Engineer: The target is a polymerase nucleotidyl transferase domain-containing protein from Campylobacterota, with this sequence: MPDKNQILSTLRAYKEEYGNRYGIEEIGIFGSYARGDAKEDSDVDIFLKLRHSNLFLLSRIRIELEELLGIHTDLVQLRERMNQSLKKHIEQEAISA

The starting binder is this nanobody: QVQLQESGGGLVQAGGSLRLSCAKSGRTYDVVVMGWFRQAPGKEREFVAAISWNDGSTNYADSVKGRFTILRDKGMNTAYLQMNSLEPEDTAVYYCAANAVSRLTGRLSLFWGQGTQVTVSS

The predicted pose of the binder on its target:
Amino acid sequence: MPDKNQILSTLRAYKEEYGNRYGIEEIGIFGSYARGDAKEDSDVDIFLKLRHSNLFLLSRIRIELEELLGIHTDLVQLRERMNQSLKKHIEQEAISA
Amino acid sequence: QVQLQESGGGLVQAGGSLRLSCAKSGRTYDVVVMGWFRQAPGKEREFVAAISWNDGSTNYADSVKGRFTILRDKGMNTAYLQMNSLEPEDTAVYYCAANAVSRLTGRLSLFWGQGTQVTVSS
């Protein structure tokens, strides 16, 4: 089970390698790994902001991150138009890489 | 390997409609997303529309919202792009694309169709 700091280091490296190509403005974690109460089978909850998004890019990023982290990953794009309770929840817990 | 067979392009007057289709063949990959990109002469290939294979959710480039509709038929492994209210600026080669996961290795790959010319005259 990777710890919080290992996850953030991986996301930081990913953003440095692919950030310009994919238009990644911000990437980080929320949920149990961000709170510090993750269990061995917890998914990693990842948020990101993209300059221009499409389903091809989102599916590619999710799968690449799952490969790099070795753990199931939930990916949420932060958008201006989204469920505002979810957005607020993510922003309250967010730790940017 | 995945093969993407495209059809439906052609010449149309401004204000007209066309429907593109893209049929996926090959049994070793599961589609995750299908959609279209387009490339006009002297420009970079740009995203047009995509549909998620599982849940049918869609997304569109701003330039085509309200005019284009992407649909899928899972049984036929085919995506359709209905293009209405076409403008000369829509003139491009339209490329079907698919993100698909290998049943053998689990790896995601991006596959492209051969491209279909769409020409919109004024």

Where do they meet?

Analyst: The site includes the target's helical residues L55, F56, S59, R60 and I63, and its loop residue N54. Binder V33, F37, F47, A50, A97, N99 and L110 surround target F56, with V33 and A50 also touching target L55. Binder L108 lies against target R60 and I63, and binder N59 hydrogen-bonds to the target backbone at S53 and L55.

Numbering is sequential along each chain rather than by an antibody scheme. All structures and outcomes here are computed, and none is confirmed by experiment.

Engineer: What does V32W/L108I do to the starting design?

Analyst: That candidate is predicted to bind more weakly. Originally, binder V32 in CDR1 only grazes target S59, while L108 in CDR3 rests on target R60 and I63. The mutant has no reliable pose, so its contacts are unknown. Either the bulky tryptophan or isoleucine's different branching could be responsible. The starting design remains the running best.

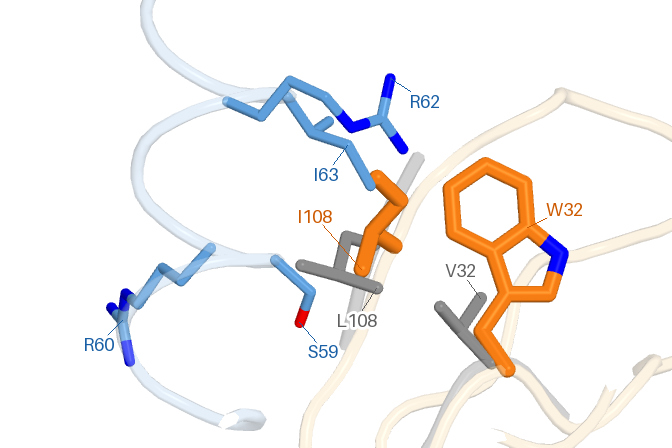
V32W/L108I is laid onto the earlier pose, with old side chains gray, new ones orange, and target S59, R60, R62 and I63 blue. Each close-up shows one of several predicted models, with close polar atoms joined by dashes; only those that persist from model to model count as bonds in the text.

Engineer: What about N99L, in CDR3?

Analyst: Predicted affinity is far higher, and this becomes the running best. The asparagine touches target F56 and hydrogen-bonds to its backbone and to target S59. Leucine gives up those bonds but packs against target F56, S59 and R60, and binder V32 gains contact with target I63. A buried amide must repay the cost of shedding water, so a similarly sized nonpolar side chain plausibly suits this spot beside an aromatic ring better.

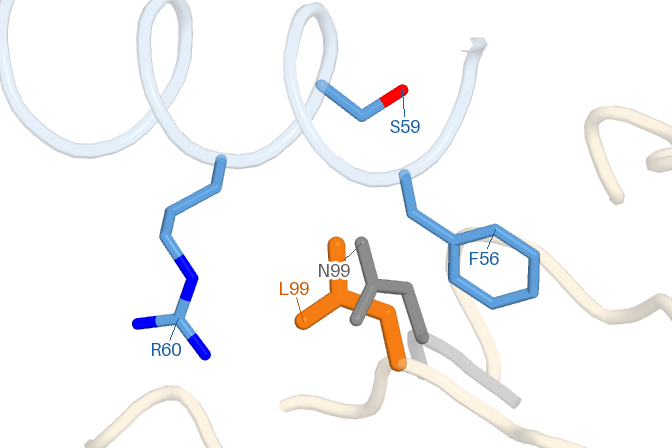
N99L is shown with target F56, S59 and R60.

Engineer: And adding V32I/S57I?

Analyst: The pair is predicted to bind more tightly, and both mutations are carried forward. Binder residue 32 meets target I63 before and after, while residue 57 in CDR2 still only brushes target L55. Extra nonpolar surface near these aliphatic residues may help, but the contacts don't reveal which mutation matters.

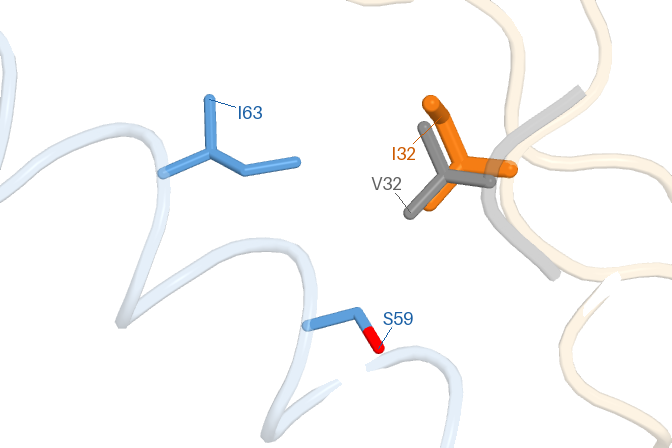
V32I is shown with target S59 and I63.

Engineer: How does G35S, in CDR1, fare?

Analyst: The calculation strongly disfavors it, so glycine stays. Binder G35 sits at the edge of contact with target F56, and with serine the complex cannot be placed confidently. The absence of a side chain may be what leaves room for the target's ring.

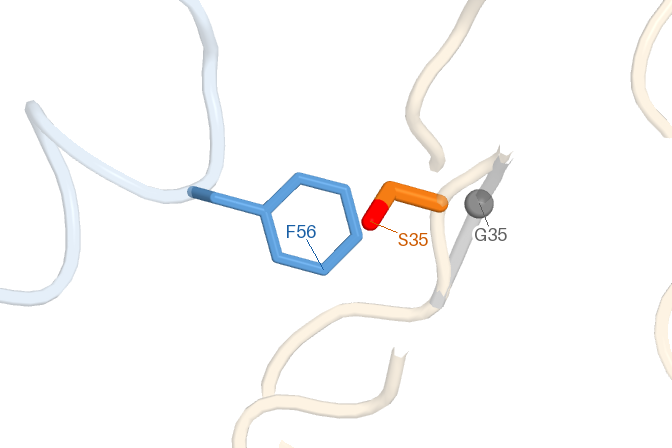
G35S is laid onto the earlier pose beside target F56.

Engineer: What happens with S52Y, in CDR2?

Analyst: It is predicted to bind far more weakly and is dropped. Binder S52 hardly reaches target L55, whereas tyrosine packs against it. That added contact doesn't explain the loss, though the large ring may be hard to accommodate. Touching more of the target is not automatically an improvement.

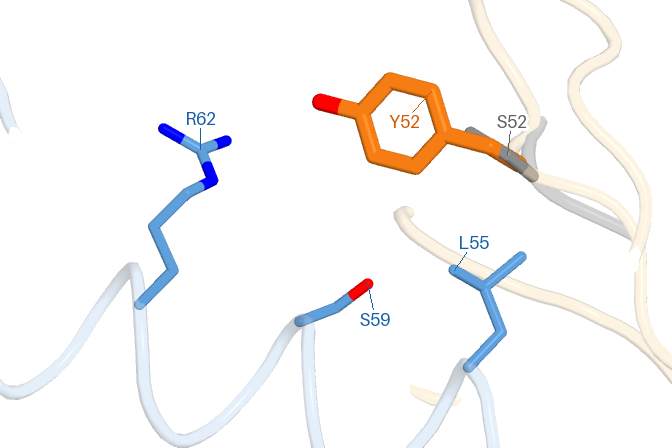
S52Y is shown with target L55, S59 and R62.

Engineer: And A98V, in CDR3?

Analyst: Predicted affinity is about the same, and the running best keeps alanine. Either residue makes only marginal contact with target F56, so the extra methyl groups seem to add nothing to the interface.

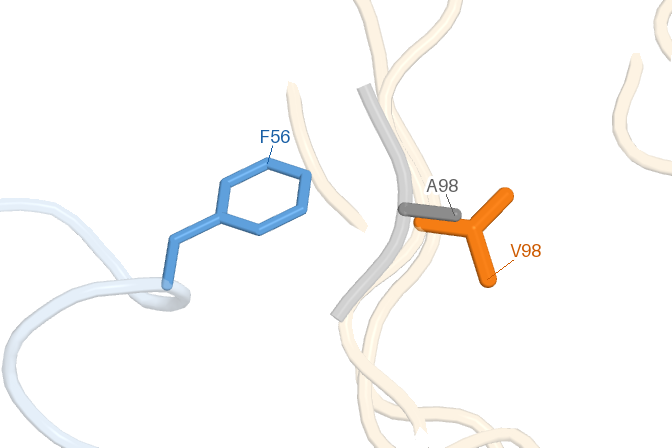
A98V is shown with target F56.

Engineer: What does S52H do?

Analyst: It is predicted to be very damaging, so serine remains. The serine's faint contact with target L55 gives way to a complex with no dependable pose. Together with the tyrosine result, this suggests that a ring fits poorly at binder position 52.

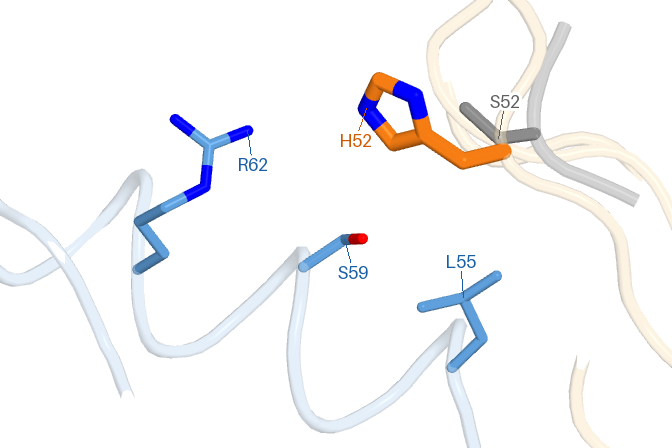
S52H is shown with target L55, S59 and R62.

Engineer: How about L108P, in CDR3?

Analyst: The calculation favors it, and it joins the running best. Proline keeps leucine's contacts with target R60 and I63 and adds the helical residue E64, while binder V101 now settles against target I63. Because proline restricts the backbone, it may hold CDR3 in a shape that matches the helix.

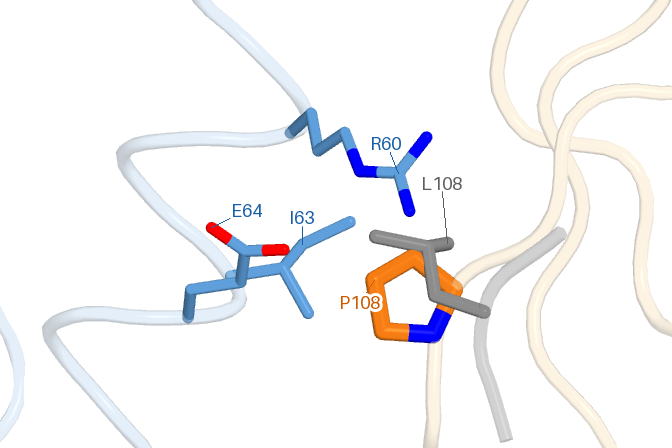
L108P is shown with target R60, I63 and E64.

Engineer: And R107G, next to it?

Analyst: It is predicted to be tolerated, with no real change, and is not adopted. Arginine and glycine both barely reach target E67. Opposite charges might suggest a salt bridge, but the binder's arginine appears to contribute little here.

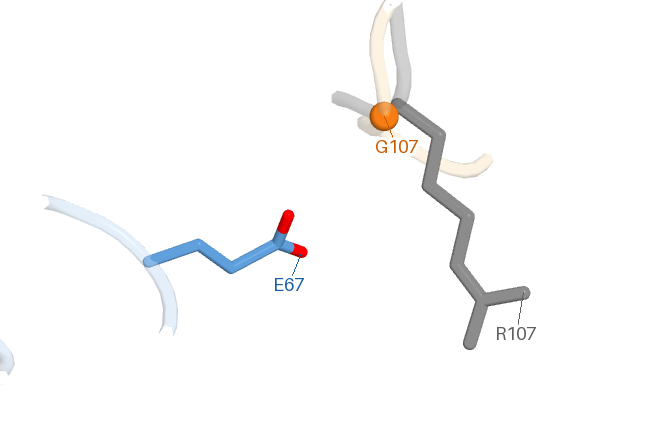
R107G is shown with target E67.

Engineer: What comes of M34F, in CDR1?

Analyst: Predicted affinity is far lower, so methionine stays. Both residues only skim target F56, but the mutant loses the contact between binder V101 and target I63. This position usually points into a nanobody's core, so a rigid ring there could shift the binding loops indirectly.

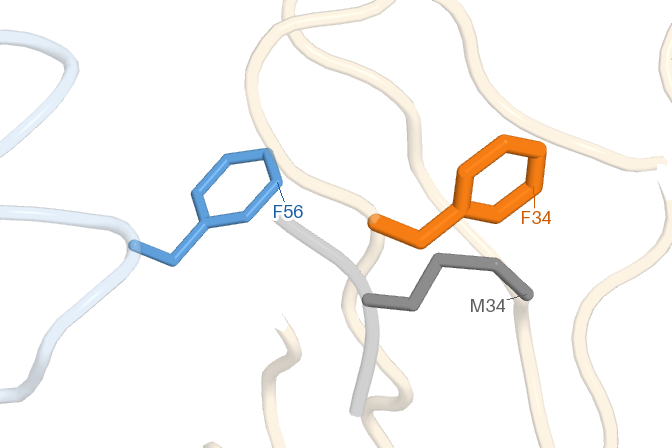
M34F is shown with target F56.

Engineer: What about A50F, in CDR2?

Analyst: That candidate is heavily disfavored by the calculation and is set aside. Binder A50 nestles against target L55 and F56, while the phenylalanine version has no trustworthy pose. A methyl group already reaches the target, so a ring probably overfills the space.

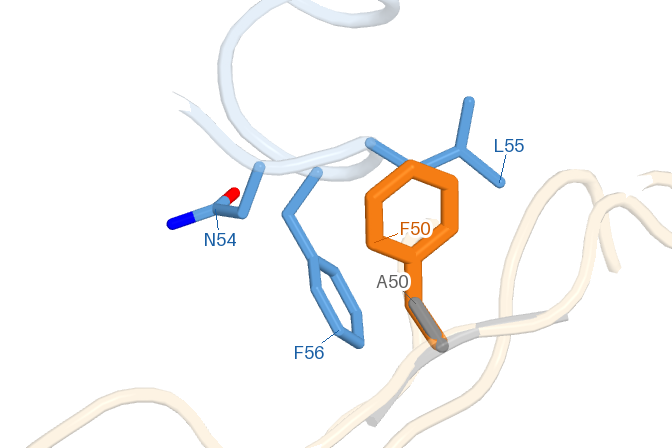
A50F is laid onto the earlier pose with target N54, L55 and F56.

Engineer: How does A98L/L99M compare?

Analyst: It is predicted to bind much more weakly, and neither mutation is kept. Binder residue 98 remains barely in touch with target F56. At 99, methionine retains target F56 and R60 but loses S59. The flexible chain may fill that spot less well than leucine, or the larger residue at 98 may distort the base of CDR3. This pair cannot separate those explanations.

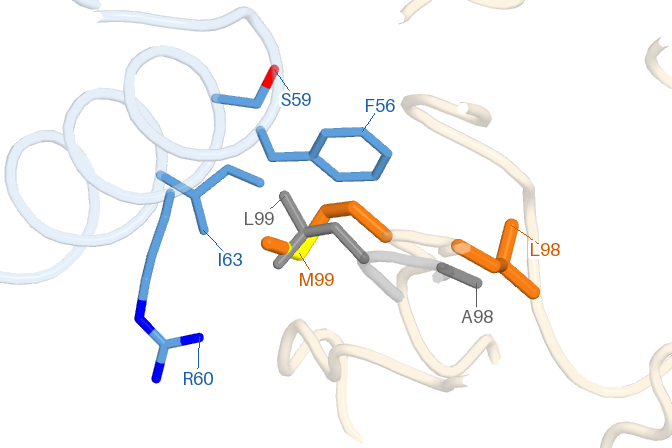
A98L/L99M is shown with target F56, S59, R60 and I63.

Engineer: And V33L/T105Y, in CDR1 and CDR3?

Analyst: Predicted affinity falls sharply, leaving the running best unchanged. Binder residue 33 still meets target L55 and F56, while 105 goes from grazing target E67 to having no consistent contact. Elsewhere, binder L99 loses target S59 and R60, and binder V101 loses target I63. CDR3 seems to ease away from the helix, though either mutation could cause that.

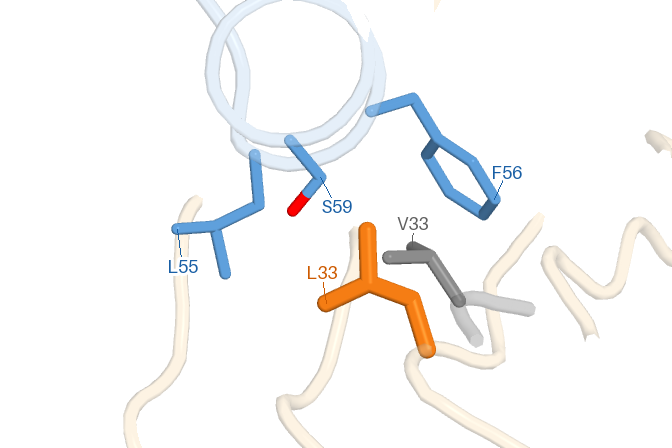
V33L is shown with target L55, F56 and S59.

Engineer: What does N59F do in the binder's CDR2?

Analyst: It is predicted to be highly damaging and is discarded. In the running best, binder N59 touches target N54 and L55 and hydrogen-bonds to the L55 backbone. Phenylalanine keeps only the packing against L55. Unlike the asparagine originally at binder position 99, this one seems to supply a polar interaction worth keeping, although the ring's bulk could also matter.

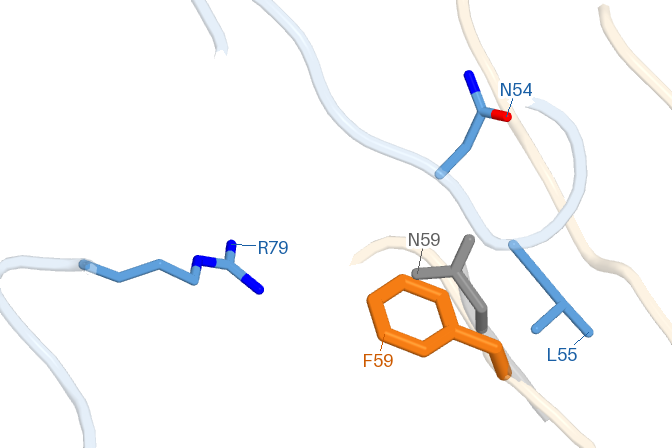
N59F is shown with target N54, L55 and R79.

Engineer: How about M34L/S52W?

Analyst: The calculation strongly disfavors the pair, so neither is carried forward. Binder M34 and S52 lightly touch target F56 and L55, respectively, and the mutant's placement is too uncertain to read contacts from. The result fits the trouble with other rings at 52, but M34L may contribute too.

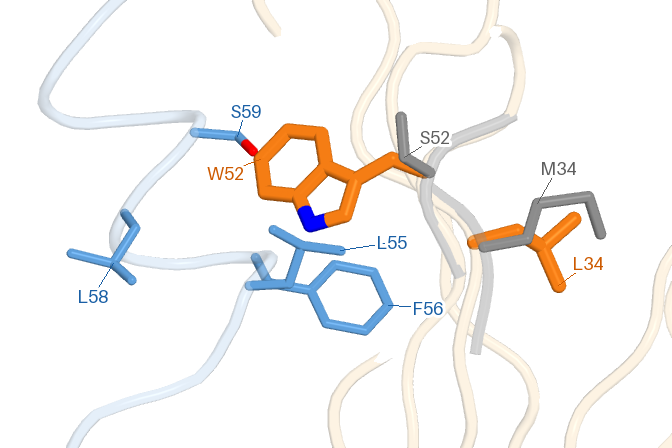
M34L/S52W is laid onto the earlier pose with target L55, F56, L58 and S59.

Engineer: And G106I/P108L, both in CDR3?

Analyst: Predicted affinity is lower, so glycine and proline stay. Binder G106 brushes target I63, whereas isoleucine finds no stable contact. Leucine at 108 keeps target R60 and I63 but loses E64, and binder V101 leaves target I63. That undoes the contacts gained with L108P, so the reversal probably explains some of the loss. The effect of G106I alone is unknown.

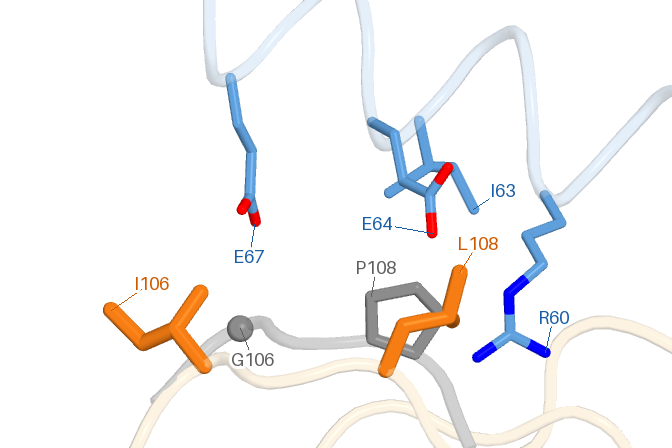
G106I/P108L is shown with target R60, I63, E64 and E67.

Engineer: What happens with A50V?

Analyst: It is predicted to bind far more weakly, and alanine is retained. Where binder A50 fits against target L55 and F56, valine yields no convincing pose. As both valine and phenylalanine fare badly, the space seems too tight for even a modest enlargement.

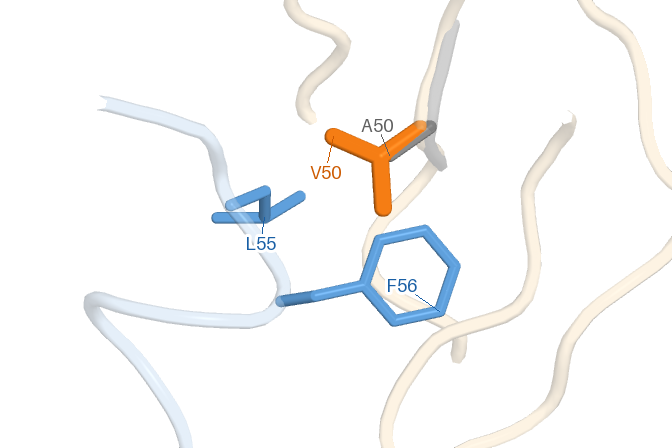
A50V is laid onto the earlier pose with target L55 and F56.

Engineer: Which design is best overall?

Analyst: The one carrying V32I/S57I/N99L/L108P, which has a confidently modelled interface and is predicted to bind far more tightly than the start. Its sequence is: QVQLQESGGGLVQAGGSLRLSCAKSGRTYDVIVMGWFRQAPGKEREFVAAISWNDGITNYADSVKGRFTILRDKGMNTAYLQMNSLEPEDTAVYYCAALAVSRLTGRPSLFWGQGTQVTVSS

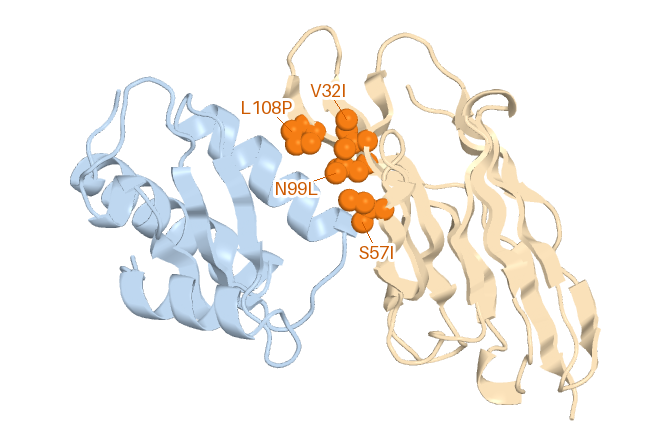
The whole final complex is shown with the target pale blue, the binder pale orange, and side chains that differ from the start as orange spheres.

Engineer: So what does this target want from a binder?

Analyst: The predictions favor a close-fitting nonpolar pocket around target F56, formed by the binder's framework aromatics F37 and F47, small A50 and A97, and aliphatic V33, L99 and L110. Leucine at 99 gives the largest predicted gain. Along the helix, they favor proline at binder position 108 against target R60, I63 and E64, with binder V101 also meeting I63. Isoleucines at binder positions 32 and 57 are predicted to be advantageous as a pair. Binder position 59 appears to suit an amide that can hydrogen-bond to the backbone of target L55.

The predictions mostly argue against extra bulk in and around the binder's pocket: serine in place of G35, larger residues at A50, and rings at M34, S52 or N59. The marginal contacts at A98 and R107 offer no computed gain from valine and glycine, respectively. The favored binder matches the shape of the target's hydrophobic patch and keeps its small residues where space appears scarce.